Scientist: The target is a DUF1579 domain-containing protein: MTSNCRSTLFDGGANLDEIVFPTKDFSGLTLRLYDTERDEWSLNWVNSLTGRMSPSIVGRFGPNGIGEFHGEEIHQGASVRCRFIWSGITADSARWEQAFSTTGGGWETNWIMDFRRTA

The starting antibody Fv, numbered sequentially along each chain, is: VH: QVQLVQSGAEVKKPGSSVKVSCKASGGNFDDNFMSWVRQAPGQGLEYLGEVVAIRDKTNYNKKFKGRVTITADKSTSTAYMELSSLRSEDTAVYYCARDEMFEGRGNFLFVYWGQGTMVTVSS VL: DVVMTQSPLSLPVTLGQPASISCRSSQSLVDEYSTNYLNWFQQRPGQSPRRLIYKAMFRSHGVPDRFSGSGSGTDFTLKISRVEAEDVGVYYCMQEYKSPVTFGQGTKLEIK

Here is the predicted structure of the unmutated complex.
Amino acid sequence: MTSNCRSTLFDGGANLDEIVFPTKDFSGLTLRLYDTERDEWSLNWVNSLTGRMSPSIVGRFGPNGIGEFHGEEIHQGASVRCRFIWSGITADSARWEQAFSTTGGGWETNWIMDFRRTA
Amino acid sequence: QVQLVQSGAEVKKPGSSVKVSCKASGGNFDDNFMSWVRQAPGQGLEYLGEVVAIRDKTNYNKKFKGRVTITADKSTSTAYMELSSLRSEDTAVYYCARDEMFEGRGNFLFVYWGQGTMVTVSS
Amino acid sequence: DVVMTQSPLSLPVTLGQPASISCRSSQSLVDEYSTNYLNWFQQRPGQSPRRLIYKAMFRSHGVPDRFSGSGSGTDFTLKISRVEAEDVGVYYCMQEYKSPVTFGQGTKLEIK
């Protein structure tokens, strides 16, 4: 169980969260950084087993407050497109969705999380 | 493509030990958990434990603590499960199963399964 | 250990008809992020298990959309909207929220 749902850093230019994988006793960190020149956010993931940062995934928030991010991931030995959506963002809550798309297929959501700041 | 190939069937006497191998091809062996699950004839599935090679980290079902040892050999991409002090109730098919960890996010359990290894314990 | 209880244990069904399998856990499987750590596996006769559903509701790649999962917390359901001959086998729920990982007893699906 992680106690860190979301941390606001750099006067709102960054945030950090930690997700613990319950039965595996390892965790992942996501560092989100705002690029002021590009008006974009980057998502930077690292897990505690390897300590290696994955390639950044970039995106931005639209006028409706929904953030959409795209990249590529390895899934079952093949490269697939990935999509992350942040929505329902308030001062103390947010929803995150992850979906993959294979060649010729539509988006298949594979993880939904509701984040909540307790402090 | 990830494939998991297990060693062949074994017949053992009570009180002895068995060591089953699971060779992985494809994917990243070092970063992914390899688990062992068994199934007695006509029965359900039972988890024994797991290993992830990059940290030489193991987790065991405490029901089998002291009798099971799970190891990984990075140089051969092979995981091993050894069960000691065998009894007739240890007769089962033993499966290896491998997770898939995504660089972006997530660890998904038991995506790949070996073909199973029958271990028969009889006097 | 978390006890996983399936119902029914034997499920004869007519081809083309729906099937429903219940799984109840002795402890809640939902975390603070609304993730349910409940999986469903299918084991066809003579084969290794195959994951069908993960996180209670998501189909594994290649699993037909006639399979669906639902539920949260302690009560979960696997549904097959129209049973086909290839669906014969044993279905297991499994929790991955508390160590050790534990399975239900299995539900044997047969064509009657």
């Amino acid at each position: 169980m992680t106690s860190n749902c979301r941390s606001t850093l750099f006067d709102g230019g960054a945030n950090l969260d930690e997700i613990v994988f319950p039965t595996k006793d390892f965790s992942g960190l996501t560092l989100r950084l705002y690029d002021t020149e590009r008006d974009e956010w980057s998502l930077n993931w690292v897990n505690s087993l390897t300590g290696r940062m994955s390639p950044s995934i970039v995106g931005r928030f639209g006028p409706n407050g929904i953030g959409e991010f795209h990249g590529e991931e390895i899934h079952q030995g093949a490269s697939v497109r990935c999509r992350f959506i942040w929505s329902g963002i308030t001062a103390d809550s947010a929803r995150w969705e992850q979906a993959f798309s294979t060649t010729g297929g539509g988006w298949e959501t594979n993880w939904i999380m509701d984040f909540r700041r307790t402090a | 493509q990830v494939q998991l190939v297990q060693s062949g069937a074994e017949v053992k006497k009570p009180g002895s030990s068995v060591k089953v191998s699971c060779k992985a091809s494809g994917g990243n062996f070092d970063d992914n958990f390899m688990s062992w699950v068994r199934q007695a004839p006509g029965q359900g599935l039972e988890y024994l434990g797991e290993v992830v090679a990059i940290r030489d980290k193991t987790n065991y079902n405490k029901k089998f603590k002291g009798r099971v040892t799970i190891t990984a050999d990075k140089s051969t991409s092979t995981a091993y499960m050894e069960l000691s002090s065998l009894r007739s109730e240890d007769t089962a098919v033993y499966y290896c199963a491998r997770d898939e960890m995504f660089e972006g996010r997530g660890n998904f359990l038991f995506v790949y399964w070996g073909q199973g290894t029958m271990v028969t314990v009889s006097s | 250990d978390v006890v996983m209880t399936q119902s029914p244990l034997s499920l004869p069904v007519t081809l083309g008809q729906p099937a429903s399998i219940s799984c109840r856990s002795s402890q809640s499987l939902v975390d603070e992020y609304s993730t349910n750590y409940l999986n469903w596996f299918q084991q066809r006769p003579g084969q290794s298990p195959r994951r069908l559903i993960y996180k209670a509701m998501f189909r594994s790649h290649g699993v037909p959309d006639r399979f669906s999962g639902s539920g949260s917390g302690t009560d979960f359901t696997l549904k097959i909207s129209r049973v086909e001959a290839e669906d014969v086998g044993v279905y297991y729920c499994m929790q991955e929220y508390k160590s050790p990982v534990t399975f239900g007893q299995g539900t044997k699906l047969e064509i009657k």

Colleague: All structures and effects here come from comparing computed models, not from measurements.

Scientist: Does light Lys55Val push affinity up or down?

Colleague: Down, in the prediction, so the starting design remains our baseline. Both side chains rest against target Trp111, but light Ser34 loses its hydrogen bond to target Asp114. Lysine's length or charge may supply something valine cannot.

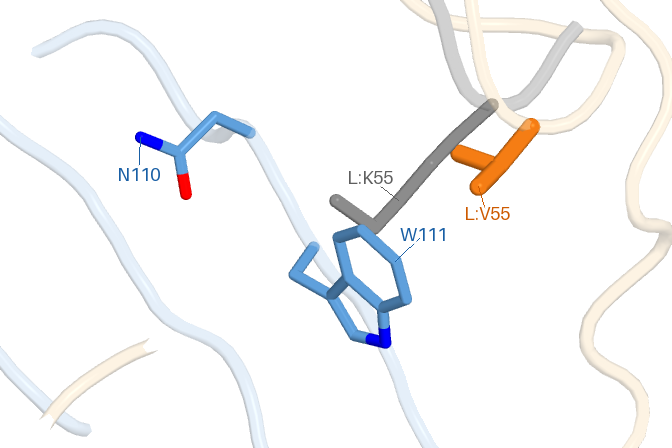
Light Lys55Val near target Asn110 and Trp111, with the old side chain gray, the new one orange and target residues blue. Only one of the repeated predictions is pictured each time, with dashes for its possible hydrogen bonds; the discussion ignores those that don't recur across predictions.

Scientist: How does heavy Asn59Leu with light Glu32Asp alter binding?

Colleague: Predicted binding stays as it is, so neither is kept. Both positions only graze the target before and after, heavy 59 near target Thr23 and light 32 near target Thr2 and Asp114.

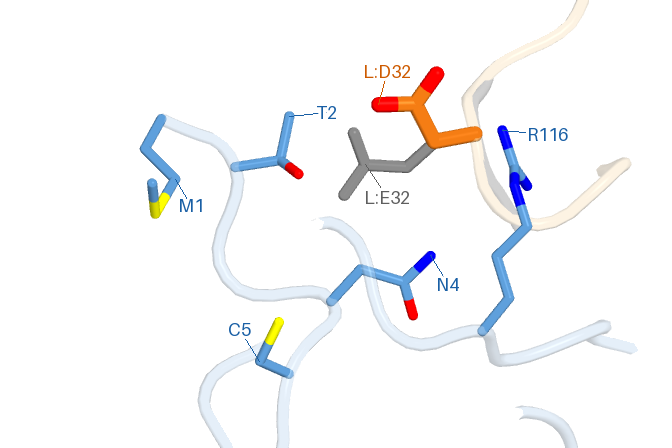
Light Glu32Asp with target Met1, Thr2, Asn4, Cys5 and Arg116.

Scientist: Does heavy Ser35Asp retain, exceed or fall short of the baseline's binding?

Colleague: It is predicted to retain it, and isn't adopted. Serine only brushes target Lys24, whereas aspartate forms a salt bridge. Heavy Glu50 and Asp99 already pair with that lysine, so another acid may be redundant.

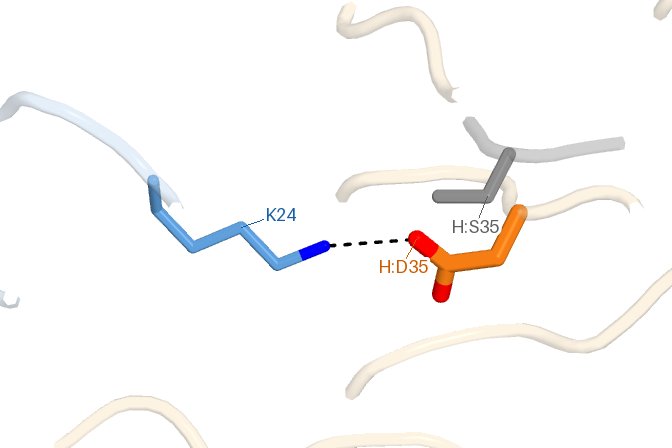
Heavy Ser35Asp with target Lys24.

Scientist: Which way does light Tyr33Phe move affinity?

Colleague: Neither way, by the prediction, so tyrosine stays. Either ring lies against target Met113 and Phe115, and the backbone hydrogen bond with target Asp114 survives. The hydroxyl seems dispensable.

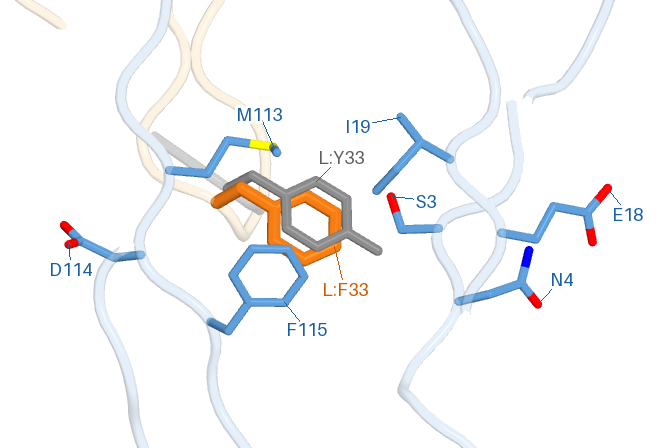
Light Tyr33Phe with target residues including Ser3, Ile19, Met113, Asp114 and Phe115.

Scientist: What does heavy Glu100Asp do to binding?

Colleague: It boosts predicted binding and becomes the baseline. In CDR-H3, glutamate leans on target His75 and Gln76 and hydrogen-bonds to the latter's backbone. Aspartate hydrogen-bonds to both residues, and heavy Tyr112 gains a bond to target Gln76. The shorter acid may position its carboxylate better in this setting.

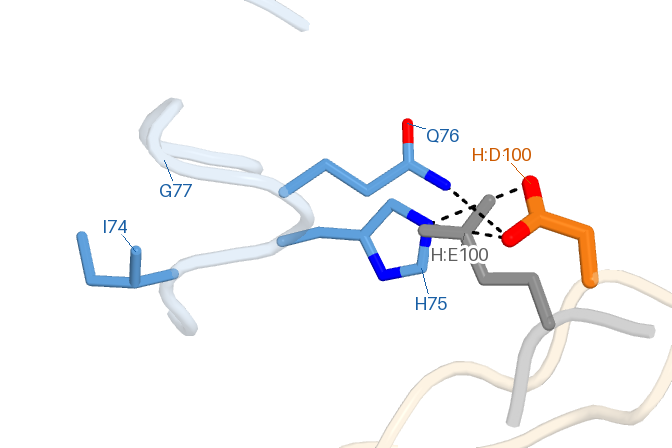
Heavy Glu100Asp with target Ile74, His75, Gln76 and Gly77.

Scientist: Does heavy Gly26Tyr match, beat or trail that baseline?

Colleague: It matches it in computed binding and is set aside. Glycine skims target Gln76, while tyrosine finds no lasting contact, so the added ring apparently goes unused.

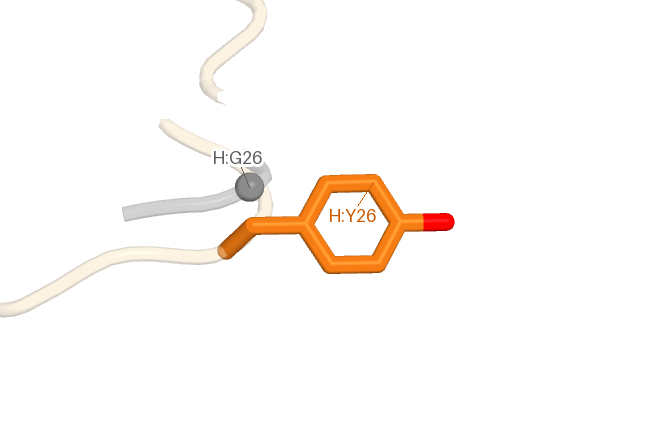
Heavy Gly26Tyr, with no target residue close enough to draw.

Scientist: Do heavy Asp56Gly and light Val101Ile together raise or lower affinity?

Colleague: Neither, it seems from the models, and both are dropped. Heavy 56 has no persistent target contact with either residue, and light isoleucine sits against target Thr23 as valine does.

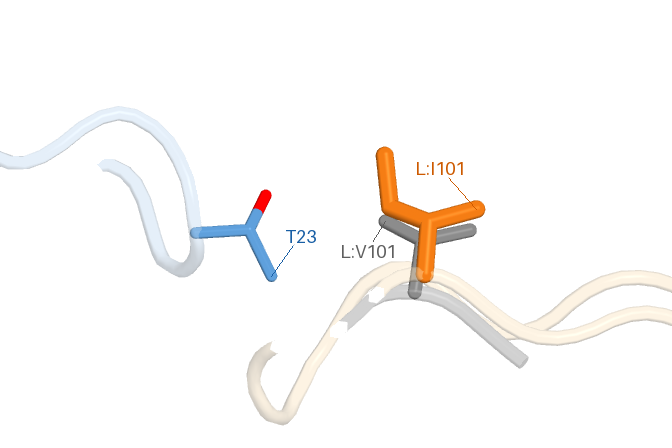
Light Val101Ile with target Thr23.

Scientist: Briefly, how does heavy Asp100Thr affect binding?

Colleague: It erodes predicted binding, so aspartate stays. Threonine still touches target His75 and Gln76 but loses the hydrogen bonds. Heavy Phe102 and Phe108 also lose contact with target Val80 and Phe100, respectively. Simply occupying this space seems insufficient.

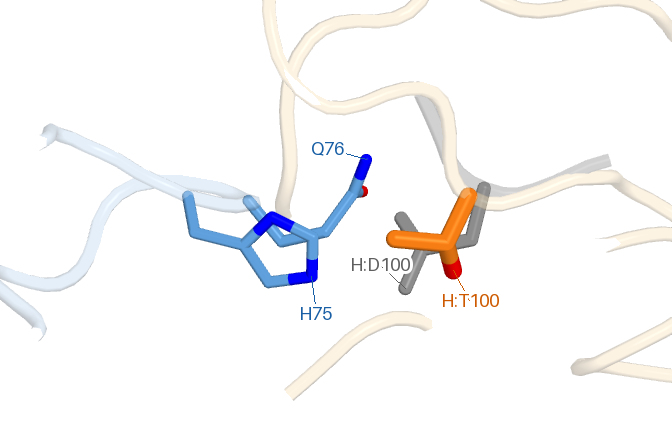
Heavy Asp100Thr with target His75 and Gln76.

Scientist: Does heavy Arg105Pro with light Tyr37Trp retain, exceed or fall short of baseline binding?

Colleague: It is expected to retain it, and neither change is taken forward. Proline keeps arginine's contacts with target Trp45, Phe84 and Trp96 but gives up a hydrogen bond to target Thr30. Light 37 trades target Pro22 for Met1 and Trp111. The changes could be individually neutral or could offset each other.

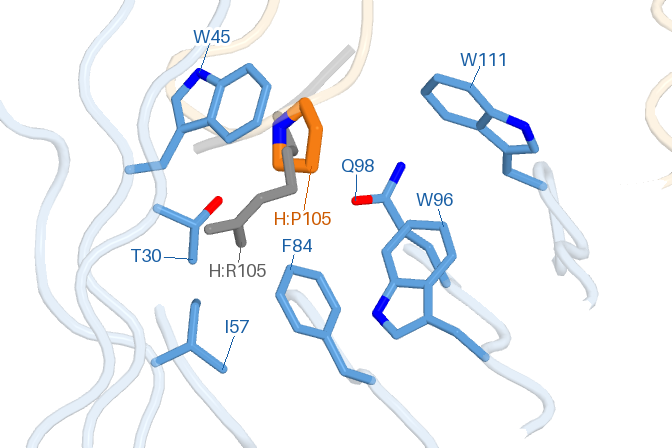
Heavy Arg105Pro with target residues including Thr30, Trp45, Phe84 and Trp96.

Scientist: Does light Val101Ile alone send affinity up or down?

Colleague: Predicted affinity hardly moves, so valine remains. Isoleucine has only a glancing contact with target Thr23, where valine sits closer, suggesting that extra bulk offers little here.

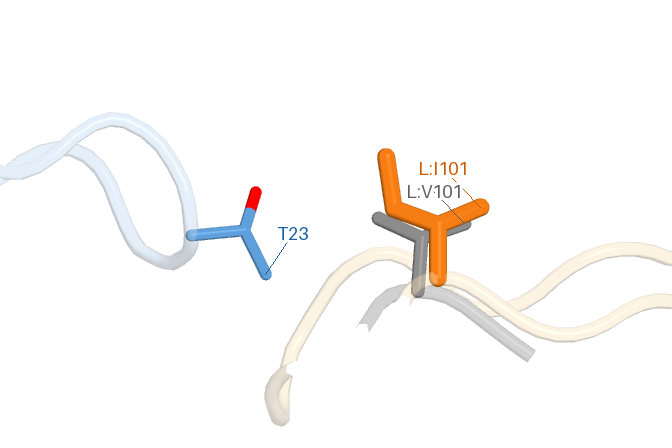
Light Val101Ile beside target Thr23.

Scientist: What is the effect of light Glu96Tyr on binding?

Colleague: It boosts modelled binding and joins the baseline. The direct contacts don't explain why, since both residues only graze target Pro22 and Thr23 from CDR-L3. Hydrogen bonds shift elsewhere, with the backbone of heavy Glu103 switching from target Ser54 to Asn47, so the benefit may be indirect.

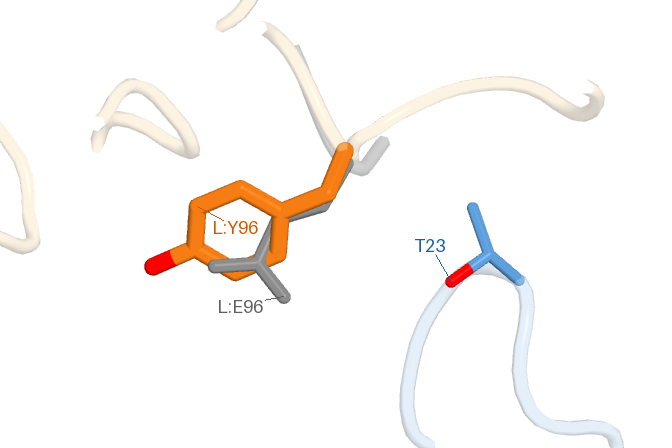
Light Glu96Tyr with target Thr23.

Scientist: Does light Tyr37Trp alone equal, surpass or trail this baseline?

Colleague: It roughly equals it in predicted binding, so the baseline stands. Tyrosine meets target Pro22, whereas tryptophan meets target Trp111. Heavy Phe102 gains contact with target Glu73 and Cys82 while heavy Phe33 loses target Phe26, which looks like an even trade.

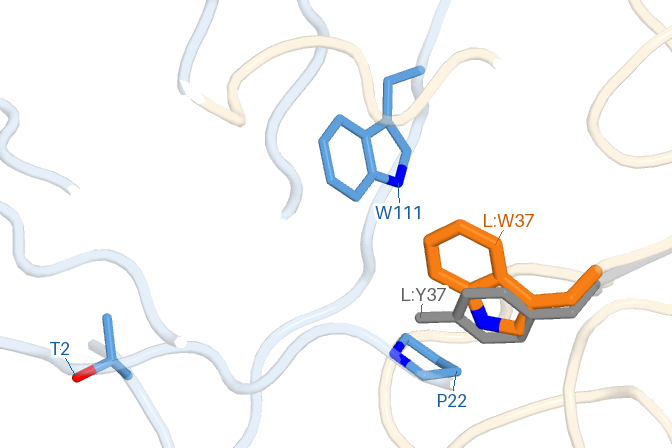
Light Tyr37Trp with target Thr2, Pro22 and Trp111.

Scientist: Which way does affinity go with heavy Gly104Tyr plus light Tyr37Trp?

Colleague: Up, by the prediction, and both enter the baseline. Where glycine makes only faint contacts, heavy Tyr104 settles against target Ser54, Ile57, Cys82 and Phe84 and hydrogen-bonds to the backbone of target Pro55. Light Trp37 keeps tyrosine's contact with target Pro22 and adds Trp111. Since tryptophan alone is neutral, the gain probably comes from tyrosine covering a largely hydrophobic patch, though the changes may cooperate.

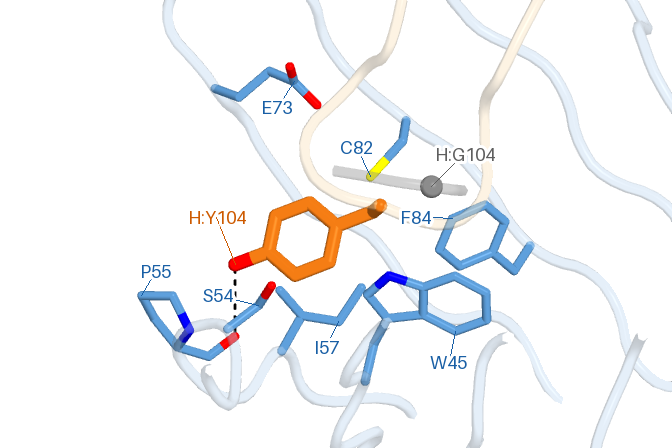
Heavy Gly104Tyr, with the old binder laid onto the new pose, near target Ser54, Pro55, Ile57, Cys82 and Phe84.

Scientist: How does binding respond to light Lys55Ile with light Tyr97Leu?

Colleague: Predicted binding erodes sharply, and both are discarded. Isoleucine still meets target Trp111 but lacks the hydrogen bond lysine now makes to the backbone of target Asn110. Leucine, like tyrosine, touches target Pro22. A cost for losing lysine would fit the valine variant, but the two changes can't be separated here.

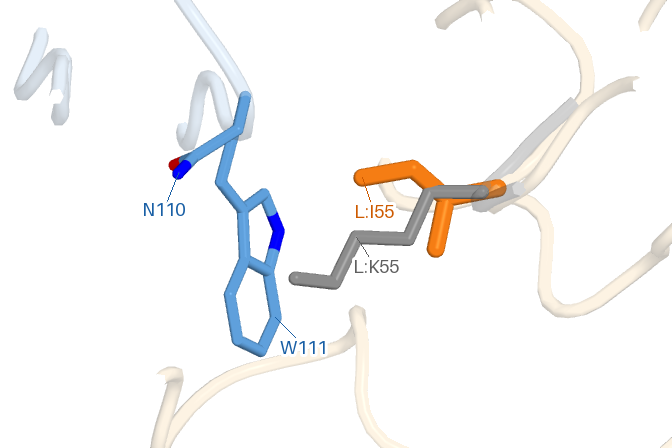
Light Lys55Ile with target Asn110 and Trp111.

Scientist: Does heavy Asp100Ser retain, exceed or fall short of the baseline's binding?

Colleague: It falls far short in the prediction and isn't kept. Serine preserves the hydrogen bond to target His75 but loses the close fit against it and the bond to target Gln76. As with threonine, a hydroxyl appears a poor substitute for a carboxylate.

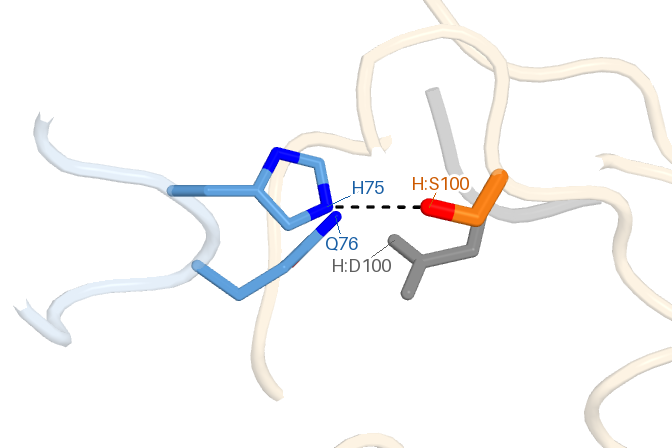
Heavy Asp100Ser with target His75 and Gln76.

Scientist: Does heavy Asp100Glu push affinity up or down?

Colleague: In neither direction, as modelled, so aspartate stays. Glutamate lacks the bond to target Gln76 but still hydrogen-bonds to target His75 and rests against it. The acid group seems to matter most, with aspartate's earlier advantage depending on the surrounding design.

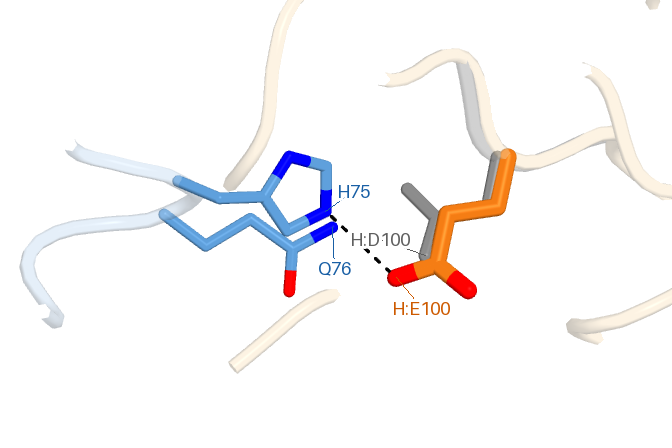
Heavy Asp100Glu with target His75 and Gln76.

Scientist: What does heavy Phe33Val do to binding?

Colleague: It weakens predicted binding, so phenylalanine is kept. This CDR-H1 ring spans target Lys24, Phe26 and Leu49, while valine scarcely reaches the first two. It is probably too small to cover that surface.

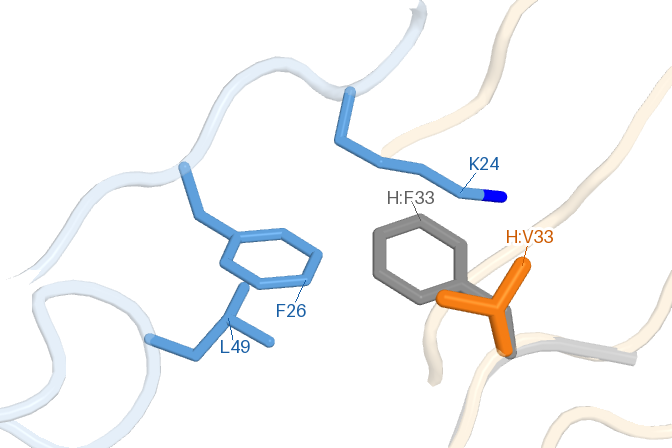
Heavy Phe33Val with target Lys24, Phe26 and Leu49.

Scientist: Which design ranks best overall?

Colleague: The one carrying heavy Glu100Asp and Gly104Tyr with light Tyr37Trp and Glu96Tyr. It is predicted to bind far better than the start, with a confidently modelled interface.

Its sequence is: VH: QVQLVQSGAEVKKPGSSVKVSCKASGGNFDDNFMSWVRQAPGQGLEYLGEVVAIRDKTNYNKKFKGRVTITADKSTSTAYMELSSLRSEDTAVYYCARDDMFEYRGNFLFVYWGQGTMVTVSS VL: DVVMTQSPLSLPVTLGQPASISCRSSQSLVDEYSTNWLNWFQQRPGQSPRRLIYKAMFRSHGVPDRFSGSGSGTDFTLKISRVEAEDVGVYYCMQYYKSPVTFGQGTKLEIK

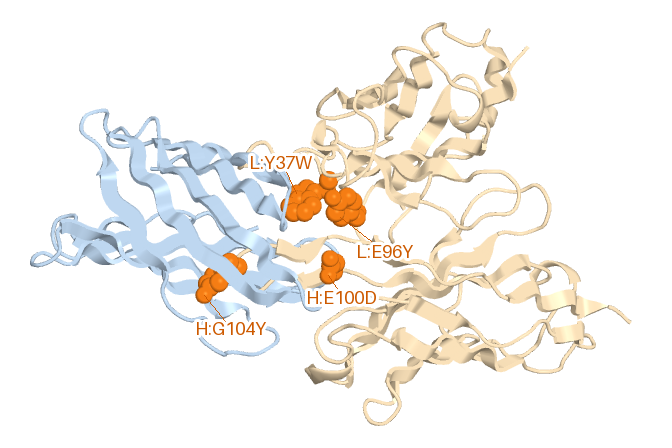
The whole final complex, with the target pale blue, the binder pale orange and side chains that differ from the start as orange spheres.

Scientist: So what does this target want from a binder?

Colleague: In the heavy chain, the predictions favor an acid at 100 beside target His75 and Gln76, a broad ring at 33 over target Lys24, Phe26 and Leu49, and tyrosine at 104 against target Ile57, Cys82 and Phe84, at least alongside light Trp37. The modelled interface also has heavy Glu50 and Asp99 pairing with target Lys24, and heavy Phe102 against target His75 and Phe100, though no variant tests these.

In the light chain, they favor lysine at 55 by target Asn110 and Trp111, and tyrosine at 96. Either tyrosine or phenylalanine serves at 33, against target Met113 and Phe115.

They argue against small hydroxyl residues at heavy 100, valine at heavy 33 and branched hydrophobic residues at light 55. They show little reward for another acid near target Lys24, or for bulk that never reaches the target.